Client: The target is tRNA pseudouridine synthase A from Chloroflexota: MTSLSGSVVMKVASIIEYDGSKYHGFQYQMELSTIQGELENSIEKLTGEKVRVSGAGRTDAGVHASGQVITFNLKSTADFTSIAGGINHYLPDDIALKSTYRVEDMFDPRRDAVSRIYRYKIWNSSVRTPLMRGVTAQIRGDLDLLEMKKGADIYLGAHDFAKFSSPLSMDGASTVRRIISSVISQKGNIIEYRVEGNAFLPHQVRRMVGALVDVGRKMISTEDLTRMIDCNSDKIAHSVPPQGLNLEEVRYDGFPPLKQNLSCLA

The starting nanobody, numbered sequentially along its chain, is: EVQLVESGGGLVQPGGSLTLSCAASGFTGTFAIMAWYRQAPGKKRELVAGIGSFGGTNYMDSVKGRFTISRDNAKNSVYLQMNSLRAEDTAVYYCAALAYADVDTEYWGQGTLVTVSS

Folding the sequences together gives this model.
């Protein structure tokens, strides 16, 4: 027997995609356009409920996501099967819910995440790329790809990444992070950095890419990079433009709930 | 077709040692990352150790100092030397290899059972 009740609260989780170029980051900020703000506004337009949206990662201003994970609580006043379509109707065309699930009340998108995967795209050419300009950073000049690949390898494991973070946003928290995968690859003029870690500091991935670019330009050596990790240098890694960065995936144990299509992602 | 084949699993006493091996066939290049995962019955699959093509390594905390990952890029092979084995190391161990090219692909072996029992 199925009961419909407006008094039943349920937790909803969604995998979302957004083009971050017009937004001041994911996290709500008064009087600024943010991904969280647009989500909360669109949910209110659909349901009449004011909700708080929680995300697995707080992406910086201008950063994209193809696999951010969010949650929010709803009263069961609408058919669950139509919720994603309804929210997408009210969202701007640069934000979309890609899949939506009912989850246990205790599911926490940030705390329960096992890892996050980011991809950074560099357009390495003196000639600009109109079609890719919104999702790449142009870097002129030759980059020593072999040395950048060695640099990416150096990041593997648990390290103190304080030199790869904004100091103003780290108030007393640990700066140690574990890097599970760290890989440079190339497809024509596009150089990609793919990194998987248990979590990341503010600006960390963009500063890790900045240091790899400096290695590629021979401005620093891989030995210099080794010293920057674990704070054995007073050099601070510079950040690269945000539009090259995409939060590609957040990995969990037990989310999304098992579906035959999702079992092929291993 | 890319295939990963594990070997070297078996029954061992606590405090003992085993070497796991994994050979890849059907891949014409060097994998960006090779890794060992494990899964005990009723438990989550977990990353034990990973190694990049230039020797960077990542270990889970409970195996640091006991396990050593290594790879042979010419043979597309990865090894896990497991020393000072404990009952909680009992699991099916899976080899994984990550290729990042036109399409990012994660390849997995069938697993090899390691049992640590007195």
């Amino acid at each position: 027997m199925t009961s419909l009740s407006g008094s039943v609260v349920m937790k909803v989780a969604s995998i979302i995609e957004y083009d971050g170029s017009k937004y001041h980051g994911f996290q709500y900020q008064m009087e600024l356009s943010t991904i969280q703000g647009e989500l909360e506004n669109s949910i209110e337009k659909l349901t009449g409920e004011k909700v708080r949206v929680s995300g697995a990662g707080r992406t910086d201003a201008g950063v994209h996501a193809s696999g951010q994970v969010i949650t929010f609580n709803l009263k069961s006043t609408a058919d669950f099967t139509s919720i994603a379509g309804g929210i997408n109707h009210y969202l701007p065309d640069d934000i979309a819910l890609k899949s939506t699930y009912r989850v246990e009340d205790m599911f926490d998108p940030r705390r329960d995440a096992v890892s996050r995967i980011y991809r950074y795209k560099i357009w390495n050419s003196s000639v600009r790329t109109p079609l890719m300009r919104g999702v790449t950073a142009q870097i002129r000049g030759d980059l020593d790809l072999l040395e950048m690949k060695k640099g990416a390898d150096i990041y593997l494991g648990a390290h103190d990444f304080a030199k790869f973070s904004s100091p103003l946003s780290m108030d007393g928290a640990s700066t140690v992070r574990r890097i599970i995968s760290s890989v440079i690859s190339q497809k024509g003029n596009i150089i990609e950095y793919r990194v998987e870690g248990n979590a990341f500091l503010p600006h960390q991935v963009r500063r890790m890419v900045g240091a790899l670019v400096d290695v590629g330009r021979k401005m620093i050596s891989t030995e210099d990079l080794t010293r920057m990790i674990d704070c054995n240098s007073d050099k601070i890694a510079h950040s690269v433009p945000p539009q090259g960065l995409n939060l590609e995936e957040v990995r969990y144990d037990g989310f999304p709930p098992l579906k035959q299509n999702l079992s092929c992602l291993a | 077709e890319v295939q990963l084949v594990e070997s070297g699993g078996g029954l061992v006493q606590p405090g003992g040692s085993l070497t796991l091996s994994c050979a890849a066939s059907g891949f014409t290049g060097t994998f960006a990352i090779m890794a060992w995962y494990r899964q005990a019955p009723g438990k989550k699959r977990e990353l034990v150790a990973g190694i990049g093509s230039f020797g960077g390594t990542n270990y889970m905390d409970s195996v640091k100092g006991r396990f050593t990952i290594s790879r042979d890029n010419a043979k597309n092979s990865v090894y896990l030397q497991m020393n000072s084995l404990r009952a909680e190391d009992t699991a099916v161990y899976y080899c994984a290899a990550l290729a990042y090219a036109d399409v990012d692909t994660e390849y997995w072996g069938q697993g090899t059972l390691v049992t640590v029992s007195s």

Consultant: All the structures and effects on binding discussed here are computed predictions, not laboratory measurements.

Client: Do the binder substitutions Y100→F, V103→I and E106→R compromise recognition of the target?

Consultant: Yes, predicted recognition is severely compromised. In the starting CDR3, Y100 hydrogen-bonds to target S181 and R194, V103 has no steady contact, and E106 forms a salt bridge with target R251. The variant cannot be placed reliably. Reversing a charge beside an arginine may cause repulsion, but no substitution is isolated here.

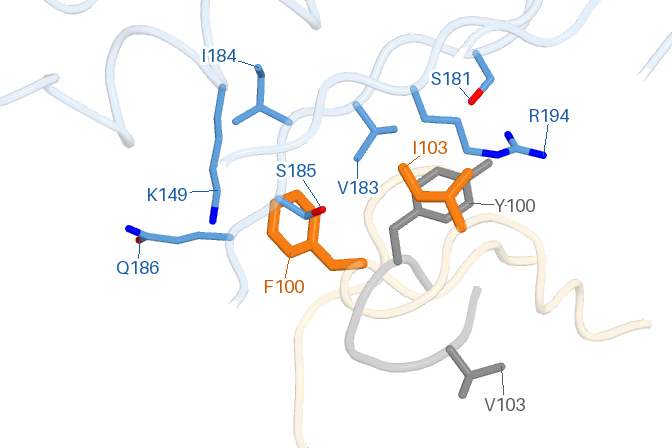
Y100→F and V103→I laid onto the earlier pose near target S181, V183 and R194, with old side chains gray, new ones orange and target residues blue. In every panel, a dashed line is a polar contact in that particular model; the discussion ignores those that don't recur across predictions.

Client: If we introduced N58→S, Y100→D and V103→L, should we expect the binder to improve?

Consultant: Yes, a large improvement is expected, and this becomes the best design so far. In CDR2, S58 trades the asparagine's contacts with target G157 and R178 for a hydrogen bond to the backbone of target I179. Binder D100 loses the tyrosine's hydrogen bonds and only grazes the surface. Binder L103 now lies against target V183, S185 and R194, with backbone hydrogen bonds to R119 and R194.

The pose shifts, so target R194 gains packing from binder L98 and swaps its salt bridge from binder D104 to E106. A better seated CDR3 may explain the gain, though the credit belongs to the set.

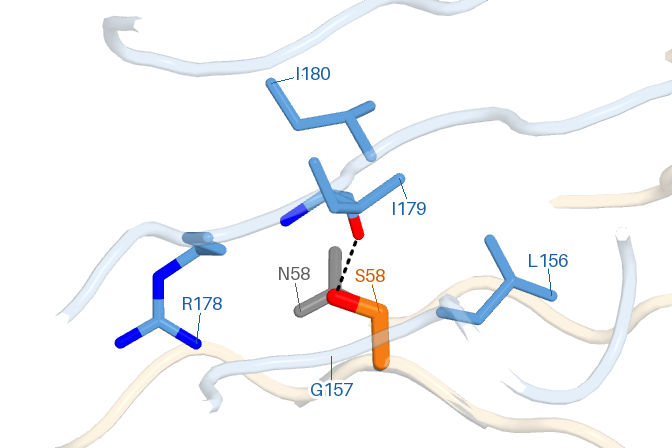
N58→S beside target G157, R178 and I179.

Client: Comment on whether I33→Q favours or disfavours binding to the target.

Consultant: It is predicted to do neither, and is not kept. In CDR1, I33 rests against target L156 and S181. Glutamine keeps the S181 contact and hydrogen-bonds to it and to the backbone of target I180 and S182. These bonds may only repay the cost of shedding water and losing hydrophobic contact.

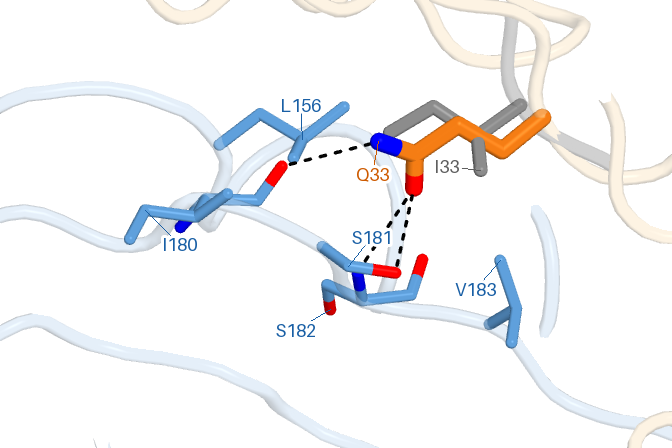
I33→Q beside target L156, I180, S181 and S182.

Client: Do G56→E, S58→D and Y59→L compromise recognition?

Consultant: Yes, the prediction is far worse, with no dependable bound arrangement. Beforehand, these CDR2 residues make hydrogen bonds involving backbone atoms with target D153, I179 and R178, respectively. Losing a flexible glycine and adding negative charge near D153 are plausible causes, but cannot be separated.

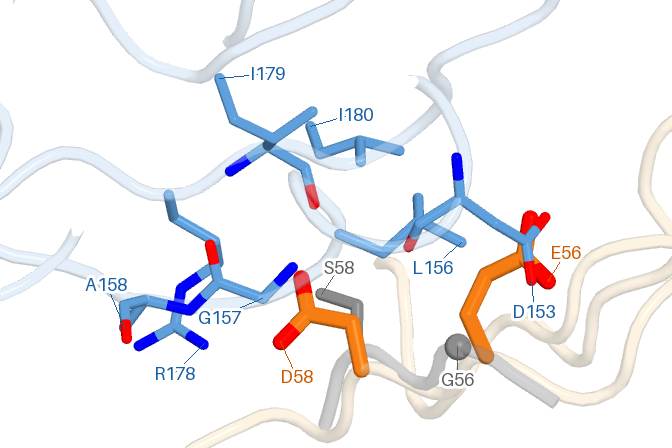
S58→D and G56→E laid onto the earlier pose near target D153, R178 and I179.

Client: Should we expect improvement from F54→H, T57→W and Y59→W?

Consultant: No, expect a steep decline. Binder F54 nestles against target L146, K149, K150 and D153, while binder T57 has only slight contact and Y59 makes a backbone hydrogen bond to target R178. The variant's placement is uncertain. Histidine may be too polar for the phenyl ring's site, or the tryptophans may crowd CDR2.

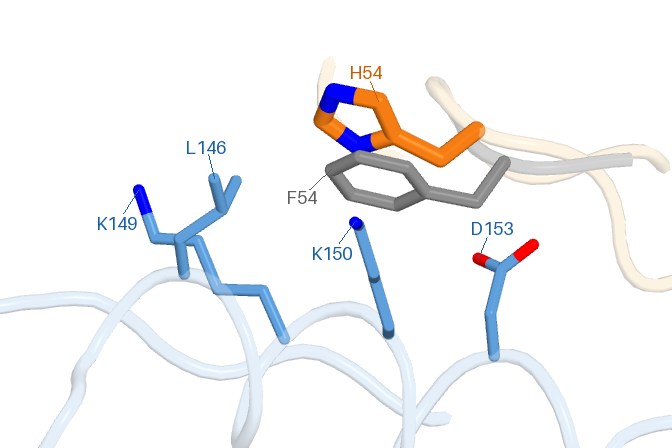
F54→H laid onto the earlier pose among target L146, K149, K150 and D153.

Client: Does S58→V favour or disfavour binding?

Consultant: It favours predicted binding, and this variant becomes the best design so far. Serine's hydrogen bond to the backbone of target I179 gives way to packing against target G157, R178 and I180. A small hydrophobic group apparently suits the isoleucine and the arginine's carbon chain better than a hydroxyl does.

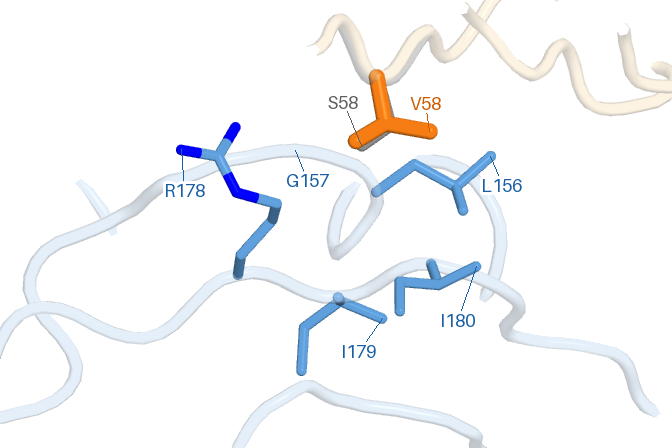
S58→V beside target G157, R178 and I180.

Client: Do I33→Q, D100→A and A101→D compromise recognition?

Consultant: No, predicted recognition is essentially unaffected, and none is carried forward. Binder Q33 again exchanges hydrophobic contacts for hydrogen bonds. In the best design so far, D100 has a salt bridge to target K149 and a backbone hydrogen bond to target S185. Alanine loses both, and binder D101 merely brushes target K187. The effects may be small or may cancel.

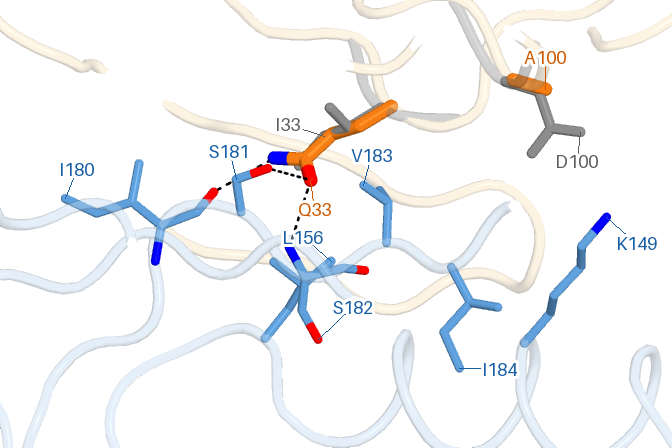
I33→Q and D100→A with target K149, L156 and S181.

Client: If we introduced G52→P, L103→D and D104→N, should the binder improve?

Consultant: No, expect a large decline, with no trustworthy pose. Binder G52 sits lightly by target D153, binder L103 covers target V183, and binder D104 pairs with target R119. Proline could distort CDR2, while the other substitutions put a charge on a partly hydrophobic patch and remove a salt bridge partner. Any could contribute.

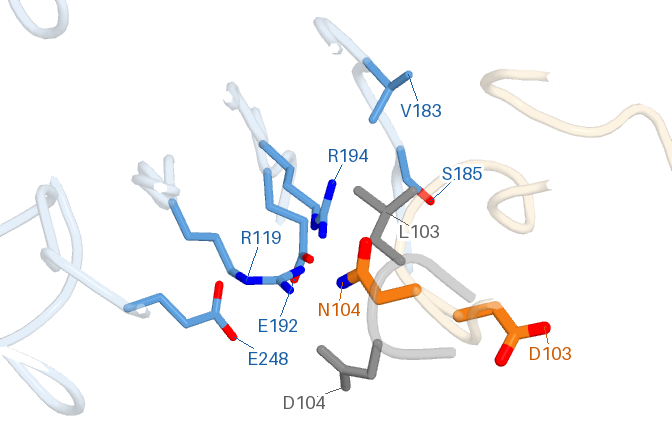
D104→N and L103→D laid onto the earlier pose near target R119, V183 and R194.

Client: Comment on whether T30→S, S53→L and D100→A favour or disfavour binding.

Consultant: Together they strongly disfavour predicted binding. Binder position 30 has no steady contact either way, position 53 keeps its backbone hydrogen bond to target D153, and A100 loses the salt bridge to target K149. The pose shifts and binder G56 loses its bond to D153. That may matter, but the contacts do not reveal what drives the shift.

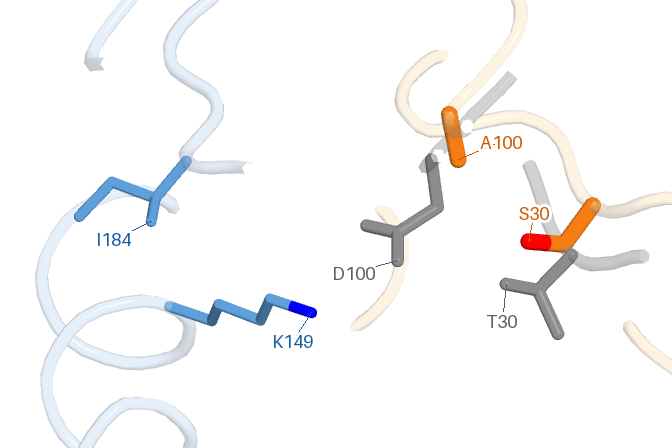
D100→A and T30→S with target K149 and I184.

Client: Does G56→N compromise recognition?

Consultant: Yes, modelled recognition is badly compromised. Binder G56 makes a backbone hydrogen bond to target D153, and with asparagine no convincing complex emerges. Since even an uncharged replacement does this alone, the loop probably needs glycine's small size or backbone freedom.

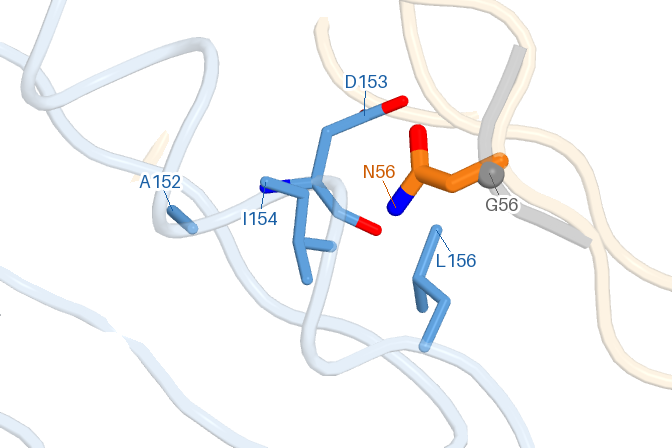
G56→N laid onto the earlier pose near target D153 and L156.

Client: Should we expect T57→K to improve the binder?

Consultant: No, expect no meaningful change, so threonine stays. Both residues only skim target L156 and G157, and the added charge finds no partner.

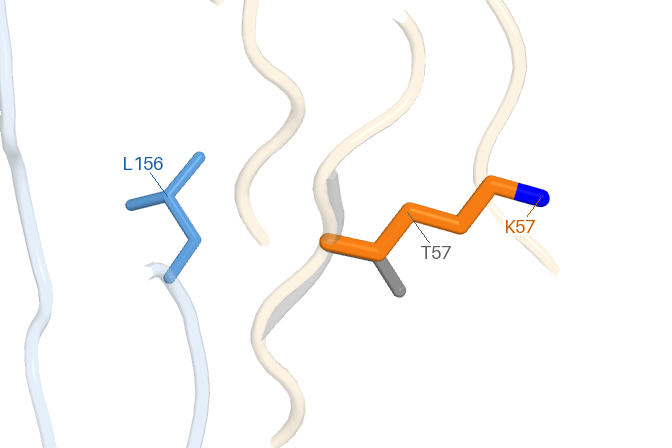
T57→K beside target L156.

Client: Does D100→A alone favour or disfavour binding?

Consultant: It does neither in the prediction, and aspartate stays. The salt bridge to target K149 and the backbone bond to target S185 disappear, while binder L103 gains contact with target I184. That gain may compensate, or the bridge may be worth little, as is common where water competes.

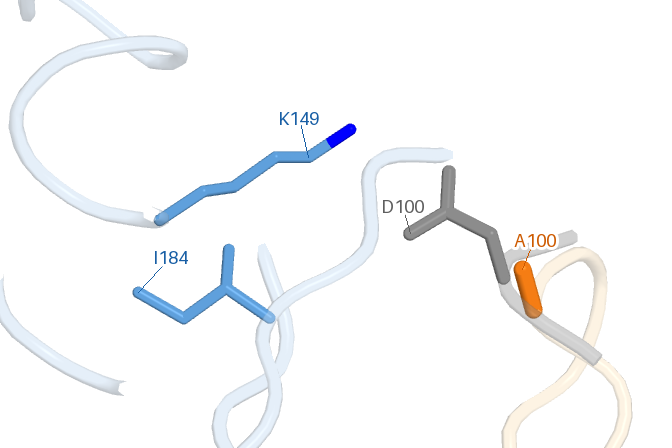
D100→A beside target K149 and I184.

Client: Does F31→N compromise recognition?

Consultant: Yes, predicted recognition falls sharply, and the binder has no reliable placement. Its F31 makes no steady target contact, so the contacts do not explain this. The ring might support the shape of the binding loops.

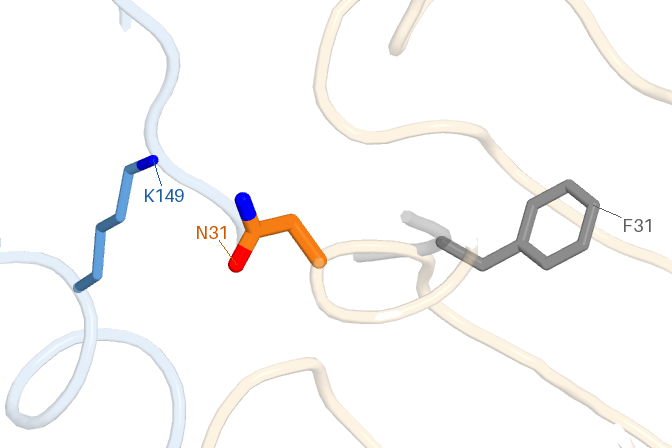
F31→N laid onto the earlier pose, with target K149.

Client: If we introduced S53→K, G56→D and D100→I, should we expect improvement?

Consultant: No, expect a major decline. Binder S53 and G56 both make backbone hydrogen bonds to target D153, and binder D100 pairs with target K149. The new contacts are too uncertain to describe. Losing the glycine is a likely cause, given G56→N, though the other substitutions may contribute.

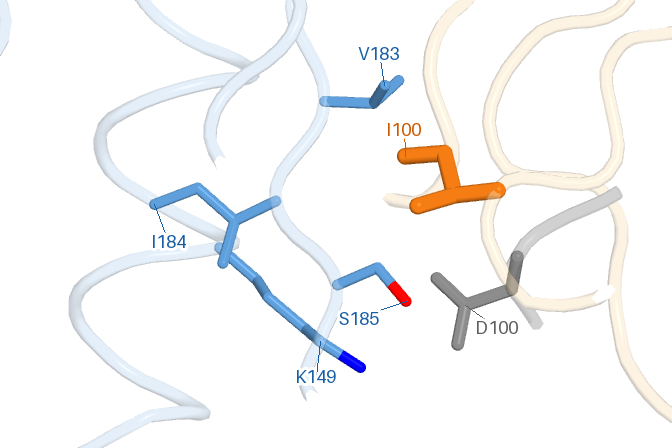
D100→I laid onto the earlier pose near target K149, I184 and S185.

Client: Comment on whether S53→L, L98→N and D100→Q favour or disfavour binding.

Consultant: They heavily disfavour modelled binding. The old residues engage target D153, R194 and K149, respectively, but their replacements hold no steady contact. The pose shifts, and other links break, including binder D61's salt bridge to target R178. Losing the leucine at 98 may unsettle CDR3, but that substitution is not isolated.

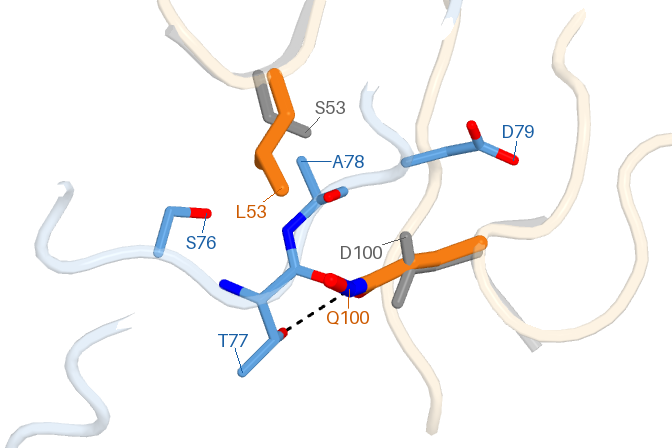
D100→Q and S53→L, with the old binder laid onto the new pose, near target S76, T77, A78 and D79.

Client: Does I33→Q alone compromise recognition now that the binder carries V58?

Consultant: No, computed recognition is about the same, and isoleucine stays. Contacts with target L156 and V183 give way to hydrogen bonds with target I180, S181 and S182, which again looks like an even trade.

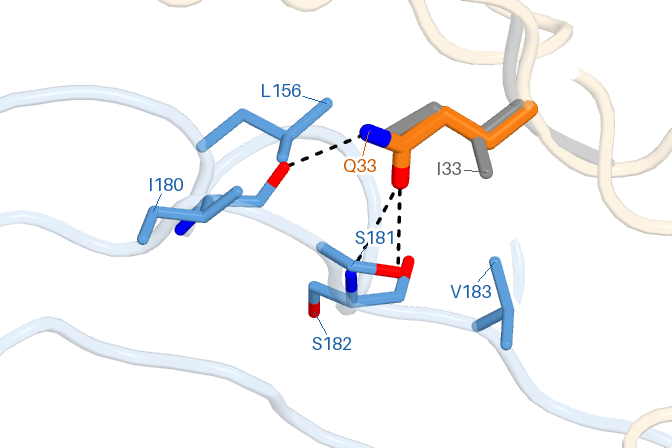
I33→Q beside target L156, S181 and V183.

Client: Should we expect S53→L alone to improve the binder?

Consultant: No, expect little change, so serine stays. The hydrogen bond to target D153 survives, presumably because it uses the binder's backbone. As S53→L and D100→A are each tolerated alone, their decline alongside T30→S points to that substitution or to the combination.

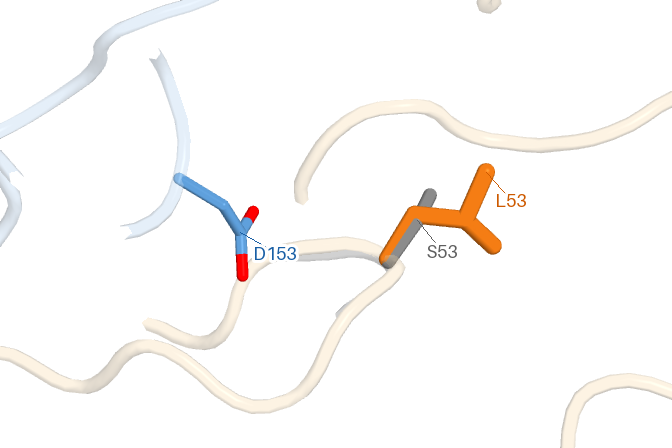
S53→L beside target D153.

Client: Which design is best overall, and what does this target want from a binder?

Consultant: The best carries N58→V, Y100→D and V103→L, and is predicted to bind far better than the start: EVQLVESGGGLVQPGGSLTLSCAASGFTGTFAIMAWYRQAPGKKRELVAGIGSFGGTVYMDSVKGRFTISRDNAKNSVYLQMNSLRAEDTAVYYCAALADADLDTEYWGQGTLVTVSS

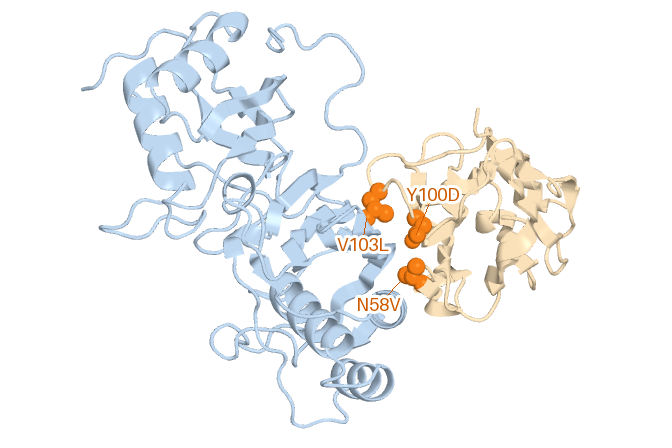
The whole final complex, with the target pale blue, the binder pale orange and side chains that differ from the start as orange spheres.

Consultant: The predictions favour a CDR2 whose backbone at positions 53 to 56 grips target D153, with glycine at 56 and a small hydrophobic valine at 58 against target G157, R178 and I180. They also favour keeping binder F54 against target L146, K149 and K150, and leucines at binder 98 and 103 against target R194, though that evidence comes from combined substitutions. Acidic binder residues D61, D104 and E106 complement target arginines R178, R119, R194 and R251.

Binder positions 33, 53, 57 and 100 each tolerate the single substitution tried, so an extra hydrogen bond or salt bridge need not improve predicted binding. The predictions argue against replacing binder G56 or making F31 small and polar, and, less certainly, against a charge at 103, a positive residue at 106, or added bulk at 57 and 59.